# Substitutions in a minibinder against RadC

The target is the DNA repair protein RadC from Bacilli, possibly a single domain of it.

Target sequence: MQPIFEVLRIKQEIREVSASFVVHKIYNPKNVAELATAYIADEDREVFLVMMLNTKNEVVGLHRAHVGSLNASIVHPREVMKAAILNNAASIIVSHQHPSGDTTPSREDIEVTKRLAEAGKIIGIEVLDHVIVSYTGNYVSMKEKGYL

Starting binder: GKSREERRAERIERAKELFKELRELLREAEEGESASEWSSDEGWYPKARLKRIILELLDAIDEIDNEEIAERRFERVEKRLEEYLKSAEAKASQ

Structure prediction before any mutation:
């Protein structure tokens, strides 16, 4: 064994979500939209949200994979899956908002969804859904639309 | 000869096997929560090494369509995993 070690930047700073949040069991896309809206509704920037689930489909962790302008070239499956792997997620759900209020999936949303689904199959962490939300309370499930 | 699609599929299956093994090893290392004590005593950092290997495998997947780069990165990952397993066996036999 070599005595020399490589130093990795693998330490995450994790905080407990405020006491007003409870562990959410996910039954349907509306549950996802409610959690995503509650978590990112006060943000004045676009957030790509990763929900890490246990084997009981309970959300046990949240990660903001991207903050700011969102497009397919910036949201890379590597960055989404990094958090899921490091925190031993059984599966993930991803969400982001359309500030316009129009939840119609863009071409880029569809491509990101397909790339994430493929990466999840390779890694062994299933992407259960990608839910697009808006301030209006509207949402679109990419799984319901057949993109997953 | 194999088509480009068939060689890509083989690389994907190779990656799936490596992720499965690496994630299981990481879960085992994390279940030993007090492992940080014997890591500091022996200079052994199994979680950090496994996480680094996993991140290198993600880098290989990023280049899955570039056969030369992907193969070089998979070989590096496999070598690092082999070195990890040898170190873990040596540690277990102490």
């Amino acid at each position: 064994m070599q005595p020399i070690f490589e130093v990795l930047r693998i330490k995450q700073e994790i905080r407990e979500v405020s006491a007003s949040f409870v562990v959410h069991k996910i039954y349907n896309p509306k549950n996802v939209a409610e959690l995503a809206t509650a978590y990112i509704a006060d943000e004045d920037r676009e957030v790509f949200l990763v929900m890490m689930l246990n084997t009981k489909n309970e959300v046990v962790g949240l990660h903001r994979a991207h903050v700011g302008s969102l497009n397919a070239s910036i949201v890379h499956p590597r960055e989404v899956m990094k958090a899921a792997i490091l925190n031993n997620a059984a599966s993930i759900i991803v969400s982001h908002q359309h500030p316009s209020g129009d939840t119609t999936p863009s071409r880029e949303d569809i491509e990101v969804t397909k790339r994430l689904a493929e990466a999840g199959k390779i890694i062994g962490i299933e992407v259960l859904d990608h839910v697009i939300v808006s301030y209006t309370g509207n949402y679109v499930s990419m799984k319901e639309k057949g993109y997953l | 000869g194999k088509s480009r699609e068939e060689r890509r599929a083989e690389r994907i299956e190779r990656a799936k096997e490596l992720f499965k093994e690496l994630r299981e090893l990481l879960r085992e290392a994390e279940e030993g929560e007090s492992a940080s004590e014997w890591s500091s005593d022996e200079g052994w950092y199994p979680k950090a090494r496994l996480k680094r290997i996993i991140l290198e495998l993600l880098d290989a997947i990023d280049e899955i369509d570039n056969e030369e780069i992907a193969e070089r990165r998979f070989e590096r990952v496999e070598k690092r995993l082999e070195e990890y397993l040898k170190s873990a066996e040596a540690k277990a036999s102490q």

All structures and binding outcomes here are computed predictions, not measurements.

## Histidines in place of Arg52 and Leu58

If you put histidines in place of Arg52 and Leu58 in the starting binder, our first baseline, predicted binding goes down. Binder Leu58 rests against target Arg78, Ile85 and Ile123, while binder Arg52 only grazes target Leu8. The variant cannot be placed reliably, perhaps because polar histidine suits the isoleucines poorly, though either substitution could be responsible.

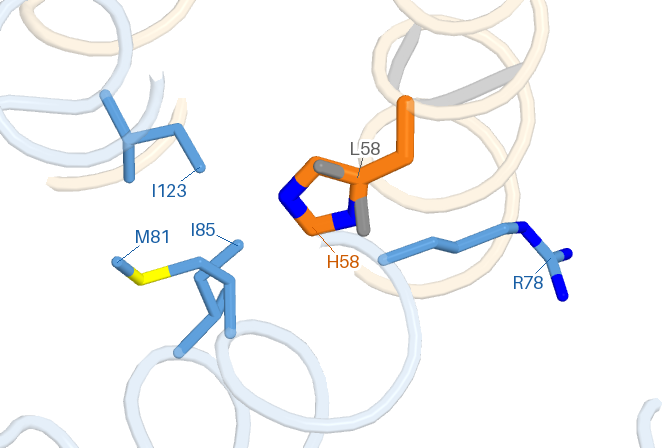
Histidine (orange) in place of binder Leu58 (gray), overlaid on the baseline pose, with target Arg78, Met81, Ile85 and Ile123 (blue). In every panel, a dashed line is a polar contact in that particular model; the discussion ignores those that don't recur across predictions.

## Glutamine in place of Arg23

If the binder is given glutamine in place of Arg23, it is expected to bind less strongly. The arginine hydrogen-bonds to the backbone of target Ala89, Ile123 and Gly124 and touches Ile125. Glutamine may be too short to do the same, but the variant's placement is uncertain.

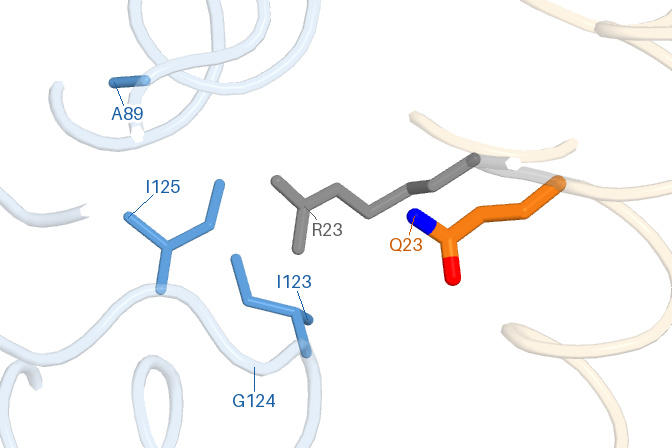
Glutamine in place of binder Arg23, with target Ala89, Ile123, Gly124 and Ile125.

## Glutamine, leucine and aspartate in place of Arg27, Ile54 and Leu55

Computationally, the binder carrying glutamine in place of Arg27, leucine in place of Ile54 and aspartate in place of Leu55 binds better than the baseline. Binder Gln27 hydrogen-bonds to target Asn88, whereas the arginine had no lasting partner. Binder Leu54 keeps the contact with target Ile85 and adds Leu86. Where Leu55 simply lay against target Lys82, binder Asp55 forms salt bridges with target Arg78 and Lys82, plus a backbone hydrogen bond to Arg78.

The binder also shifts: its Phe19 reaches target Ile85 and its Leu26 target Leu86, while its Glu30 leaves target Asn88 and its Leu58 leaves target Ile85 and Ile123. Charge pairing plausibly helps, but the credit cannot be divided. All three substitutions enter the baseline.

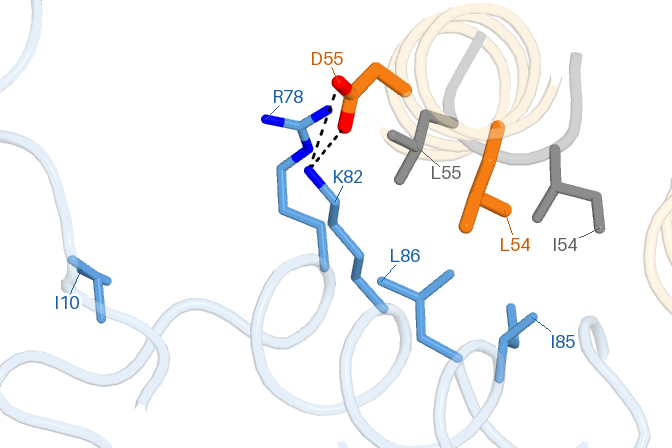
Aspartate and leucine in place of binder Leu55 and Ile54, with target Arg78, Lys82, Ile85 and Leu86.

## Valine, methionine and threonine in place of Lys16, Leu26 and Gln27

If you put valine in place of Lys16, methionine in place of Leu26 and threonine in place of Gln27, predicted binding falls sharply. The replaced residues meet target Ile122, Leu86 and Asn88, respectively, and no dependable complex emerges for the variant. Valine and threonine branch near the backbone, so they may both shorten the reach and weaken the first helix.

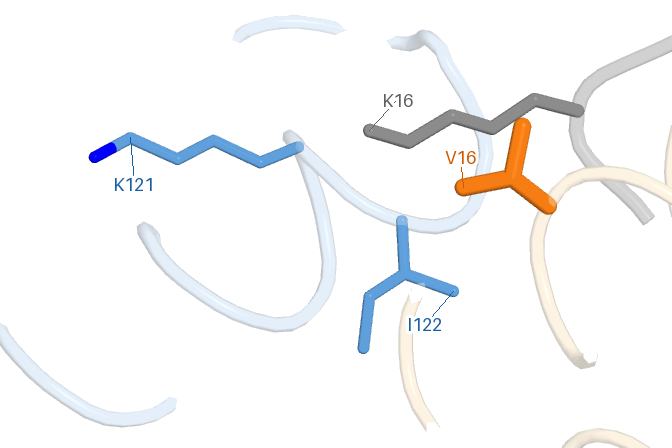
Valine in place of binder Lys16, with target Lys121 and Ile122.

## Glutamine in place of Asp55

With glutamine in place of Asp55, the binder is expected to bind far less strongly. Its position becomes uncertain, and a neutral amide cannot reproduce the salt bridges to target Arg78 and Lys82. This lone substitution suggests that negative charge matters here.

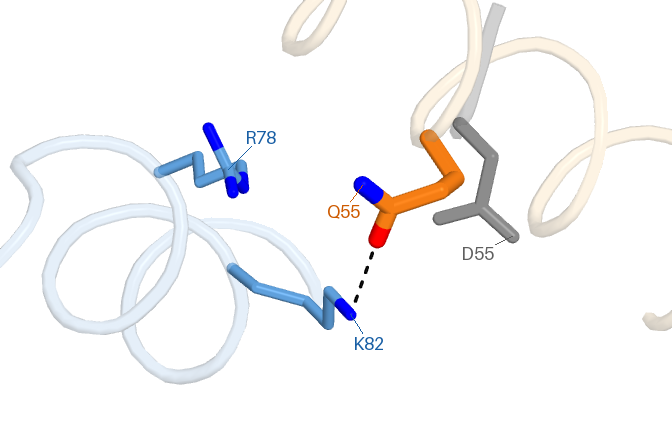
Glutamine in place of binder Asp55, with target Arg78 and Lys82.

## Tryptophan in place of Leu58

Computationally, the binder carrying tryptophan in place of Leu58 binds much worse than the baseline. Leucine lies against target Arg78 and Lys82, whose long side chains offer nonpolar surface as well as charge. The variant finds no convincing fit, possibly because the indole ring is too bulky.

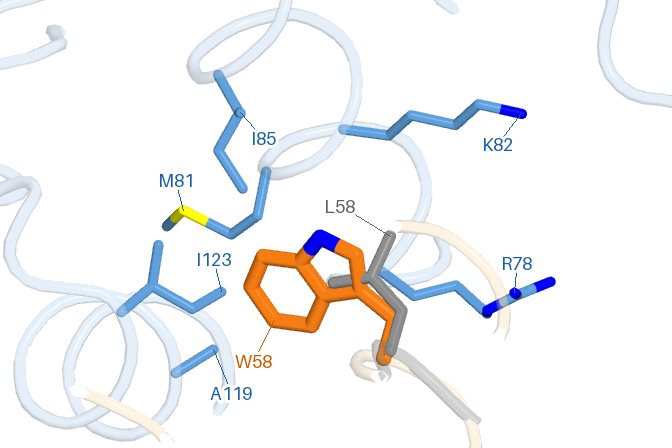
Tryptophan in place of binder Leu58, overlaid on the baseline pose, with target Arg78, Met81, Lys82 and Ile85.

## Phenylalanine and asparagine in place of Leu26 and Ile61

If you put phenylalanine in place of Leu26 and asparagine in place of Ile61, modelled binding drops steeply. The original side chains make hydrophobic contacts with target Leu86 and Ile122, respectively; the new contacts are unresolved. Added bulk, added polarity or both could be the cause.

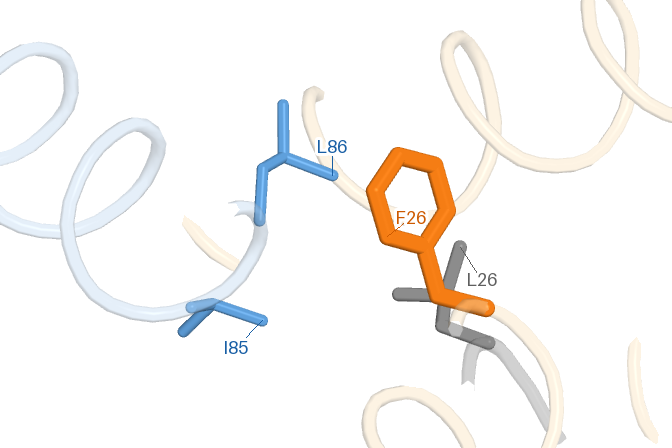
Phenylalanine in place of binder Leu26, overlaid on the baseline pose, with target Ile85 and Leu86.

## Tryptophan in place of Arg23

If the binder takes tryptophan in place of Arg23, it is predicted to bind more strongly. In the baseline, arginine hydrogen-bonds to the backbone of target Ala89 and touches Ile125. Tryptophan instead lies against target Ile85 and Asn88. Its broad ring probably supplies packing that the smaller glutamine could not.

Elsewhere, binder Asp55 trades its backbone hydrogen bond for packing against target Arg78 and Lys82, and binder Leu58 reaches target Met81. Binder Leu26 and Leu54 let go of target Leu86. Trp23 joins the baseline.

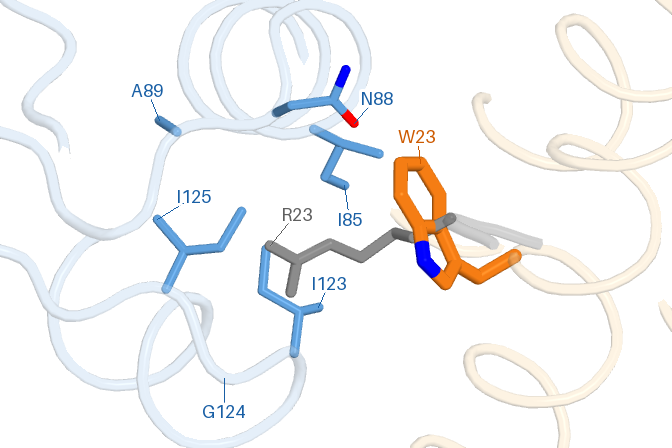
Tryptophan in place of binder Arg23, with target Ile85, Asn88, Ala89 and Ile125.

## Aspartate, glutamine and valine in place of Phe19, Leu58 and Ile61

Computationally, the binder carrying aspartate in place of Phe19, glutamine in place of Leu58 and valine in place of Ile61 compares very unfavorably with the baseline. The original residues cover a largely hydrophobic patch that includes target Met81, Ile85, Ala119, Ile122 and Ile123. The variant has no trustworthy placement, and its polar or smaller side chains probably cover that patch poorly.

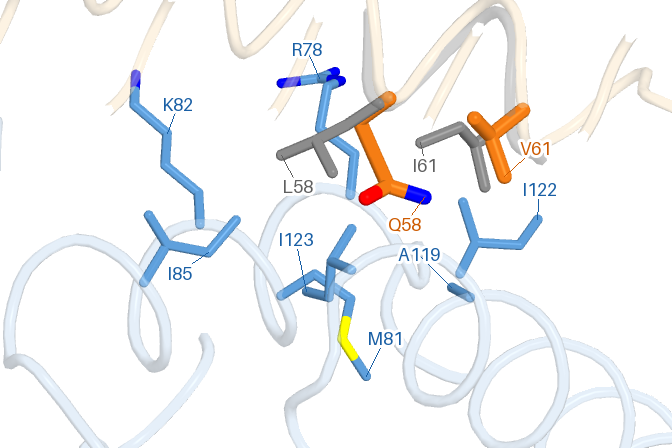
Glutamine and valine in place of binder Leu58 and Ile61, overlaid on the baseline pose, with target Met81, Ile85, Ala119 and Ile122.

## Asparagine in place of Arg8

If you put asparagine in place of Arg8, predicted binding goes far down. The arginine forms a salt bridge with target Glu118, which short, neutral asparagine cannot replace. Docking becomes uncertain, suggesting that this pair anchors the first helix.

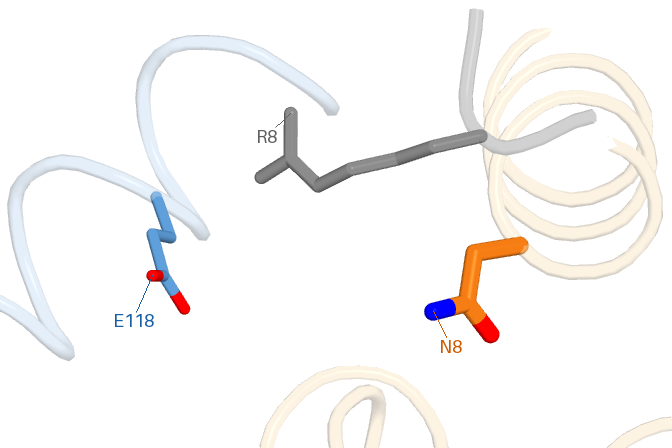
Asparagine in place of binder Arg8, with target Glu118.

## Glycine, arginine and phenylalanine in place of Glu31, Lys51 and Asp55

Given glycine in place of Glu31, arginine in place of Lys51 and phenylalanine in place of Asp55, the binder is expected to bind less strongly. Its loop position 31 has no persistent target contact either way, and its Arg51 only brushes target Leu86, where lysine packed. Binder Phe55 lies against target Lys82, Ile85 and Leu86 but forms no salt bridge.

As the binder shifts, its Asp62 gains a hydrogen bond to target His76 and its Leu54 loses target Ile85. The new packing may only partly repay the lost charge.

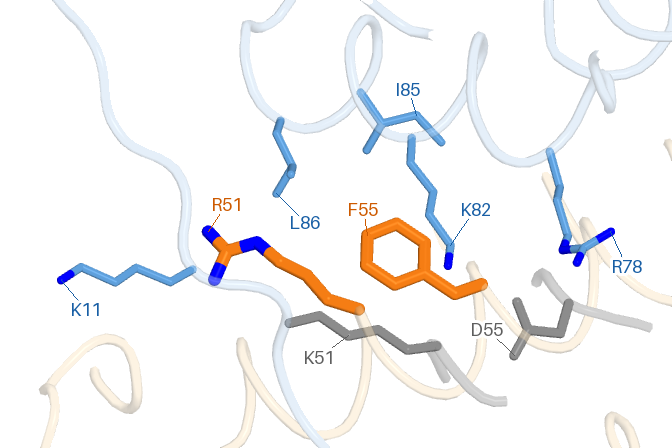
Phenylalanine and arginine in place of binder Asp55 and Lys51, with target Arg78, Lys82, Ile85 and Leu86.

## Tryptophan in place of Lys51

Computationally, the binder carrying tryptophan in place of Lys51 binds far worse than the baseline. Tryptophan keeps lysine's contact with target Leu86 and adds Ile85, but the binder moves. Its Asp55 no longer packs against target Lys82, nor its Asp62 against target His76. Making room for the ring seems to cost more than it gains.

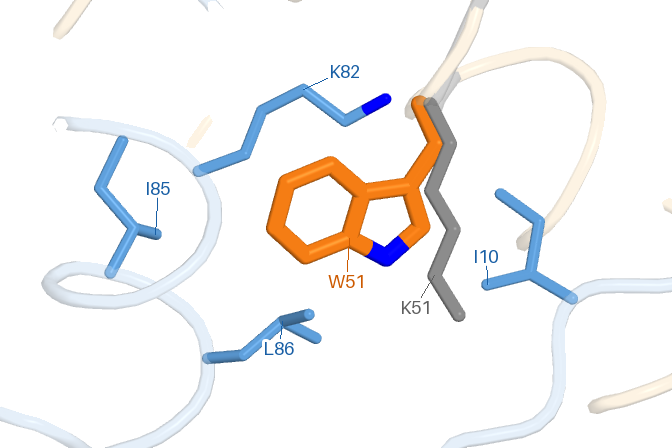
Tryptophan in place of binder Lys51, with the baseline overlaid on the new pose, beside target Lys82, Ile85 and Leu86.

## Tyrosine and proline in place of Lys16 and Ile64

If you put tyrosine in place of Lys16 and proline in place of Ile64, predicted binding declines greatly. Binder Lys16 leans on target Ile122, while binder Ile64 skims target Glu118 and Ile122. With the variant's arrangement in doubt, the contacts do not explain so large a loss.

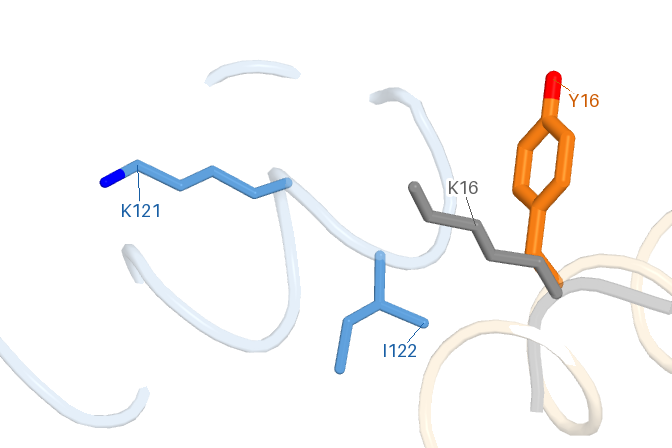
Tyrosine in place of binder Lys16, overlaid on the baseline pose, with target Lys121 and Ile122.

## Glutamate and leucine in place of Arg52 and Asp62

If the binder receives glutamate in place of Arg52 and leucine in place of Asp62, it is predicted to bind more strongly. Its position 52 makes no stable target contact before or after. Binder Asp62 touches target His76 and Pro77 and forms a salt bridge with Arg115; leucine instead nestles against target Pro77, Arg78 and Arg115. Nonpolar packing may outweigh that bridge, although the charge reversal at 52 could also contribute. Both substitutions enter the baseline.

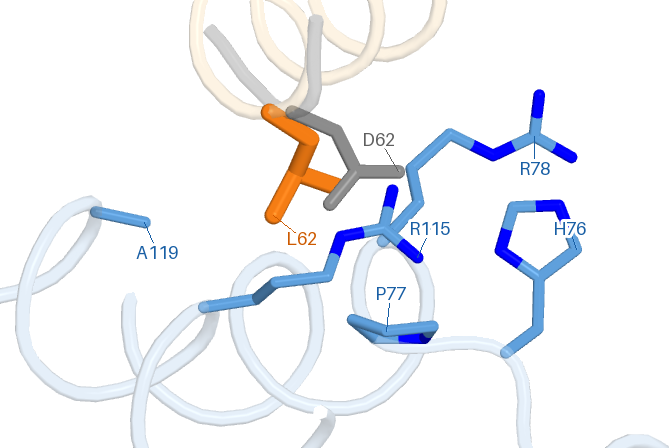
Leucine in place of binder Asp62, with target His76, Pro77, Arg78 and Arg115.

## Arginine and glutamate in place of Ser34 and Ala48

Computationally, the binder carrying arginine in place of Ser34 and glutamate in place of Ala48 binds comparably to the baseline. Neither position consistently engages the target in either design, which likely explains the result. The baseline stays unchanged.

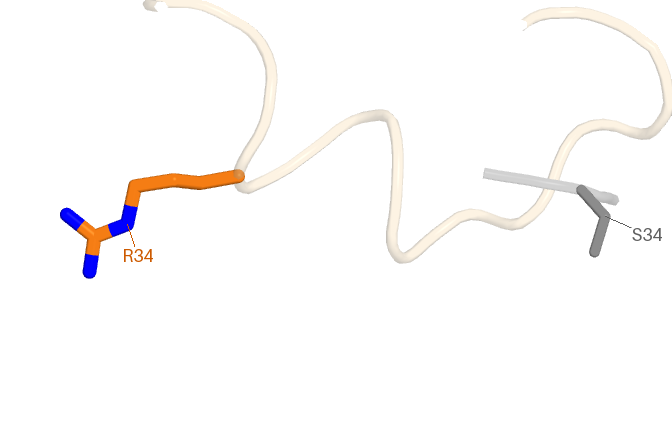
Arginine in place of binder Ser34, with the baseline overlaid on the new pose and no target residue near enough to draw.

## Tyrosine, leucine and isoleucine in place of Leu54, Asp59 and Leu62

If you put tyrosine in place of Leu54, leucine in place of Asp59 and isoleucine in place of Leu62, predicted binding plunges. The variant, which cannot be positioned with confidence, gives up the salt bridge from binder Asp59 to target Arg78. It may also disturb packing against target Ile85, Pro77 and Arg115, but these effects cannot be separated.

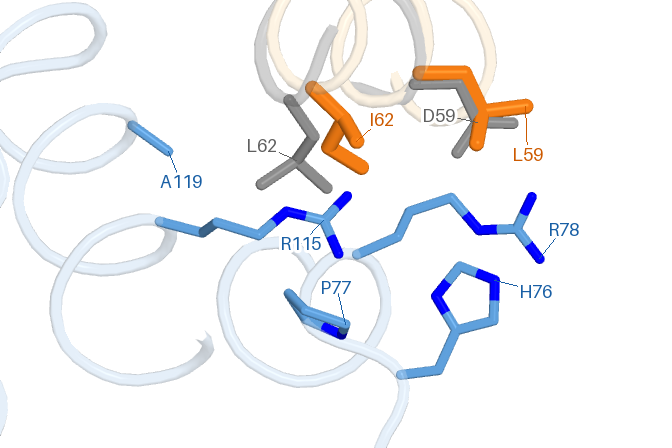
Isoleucine and leucine in place of binder Leu62 and Asp59, overlaid on the baseline pose, with target Pro77, Arg78 and Arg115.

## What RadC wants from a binder

The best design carries Trp23, Gln27, Glu52, Leu54, Asp55 and Leu62, and is predicted to bind far better than the starting binder.

Final binder: GKSREERRAERIERAKELFKELWELLQEAEEGESASEWSSDEGWYPKARLKEILDELLDAILEIDNEEIAERRFERVEKRLEEYLKSAEAKASQ

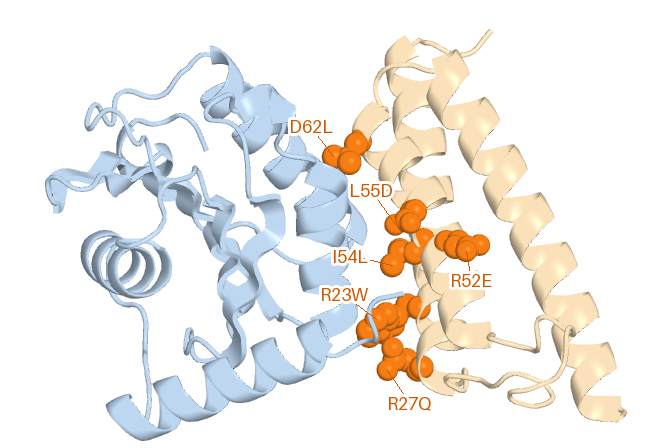
The final complex, with the target pale blue, the binder pale orange and the substituted side chains as orange spheres.

The predictions favor two helices that cover the target's hydrophobic patch around Met81, Ile85, Ile122 and Ile123. The binder does this with aromatic Phe19 and Trp23 and aliphatic Ile12, Leu54, Leu58 and Ile61, while its Leu62 extends the packing to target Pro77. Binder Lys16 and Lys51 rest on target Ile122 and Leu86, respectively.

They also favor matched charges: binder Arg8 opposite target Glu118, binder Asp55 opposite target Arg78 and Lys82, and binder Asp59 opposite target Arg78. On the binder, they argue against neutral replacements at 8 or 55, tryptophan at 51 or 58, and glutamine at 23. Polar residues at 19, 58 and 61 also look unfavorable, though that evidence comes only from combined substitutions.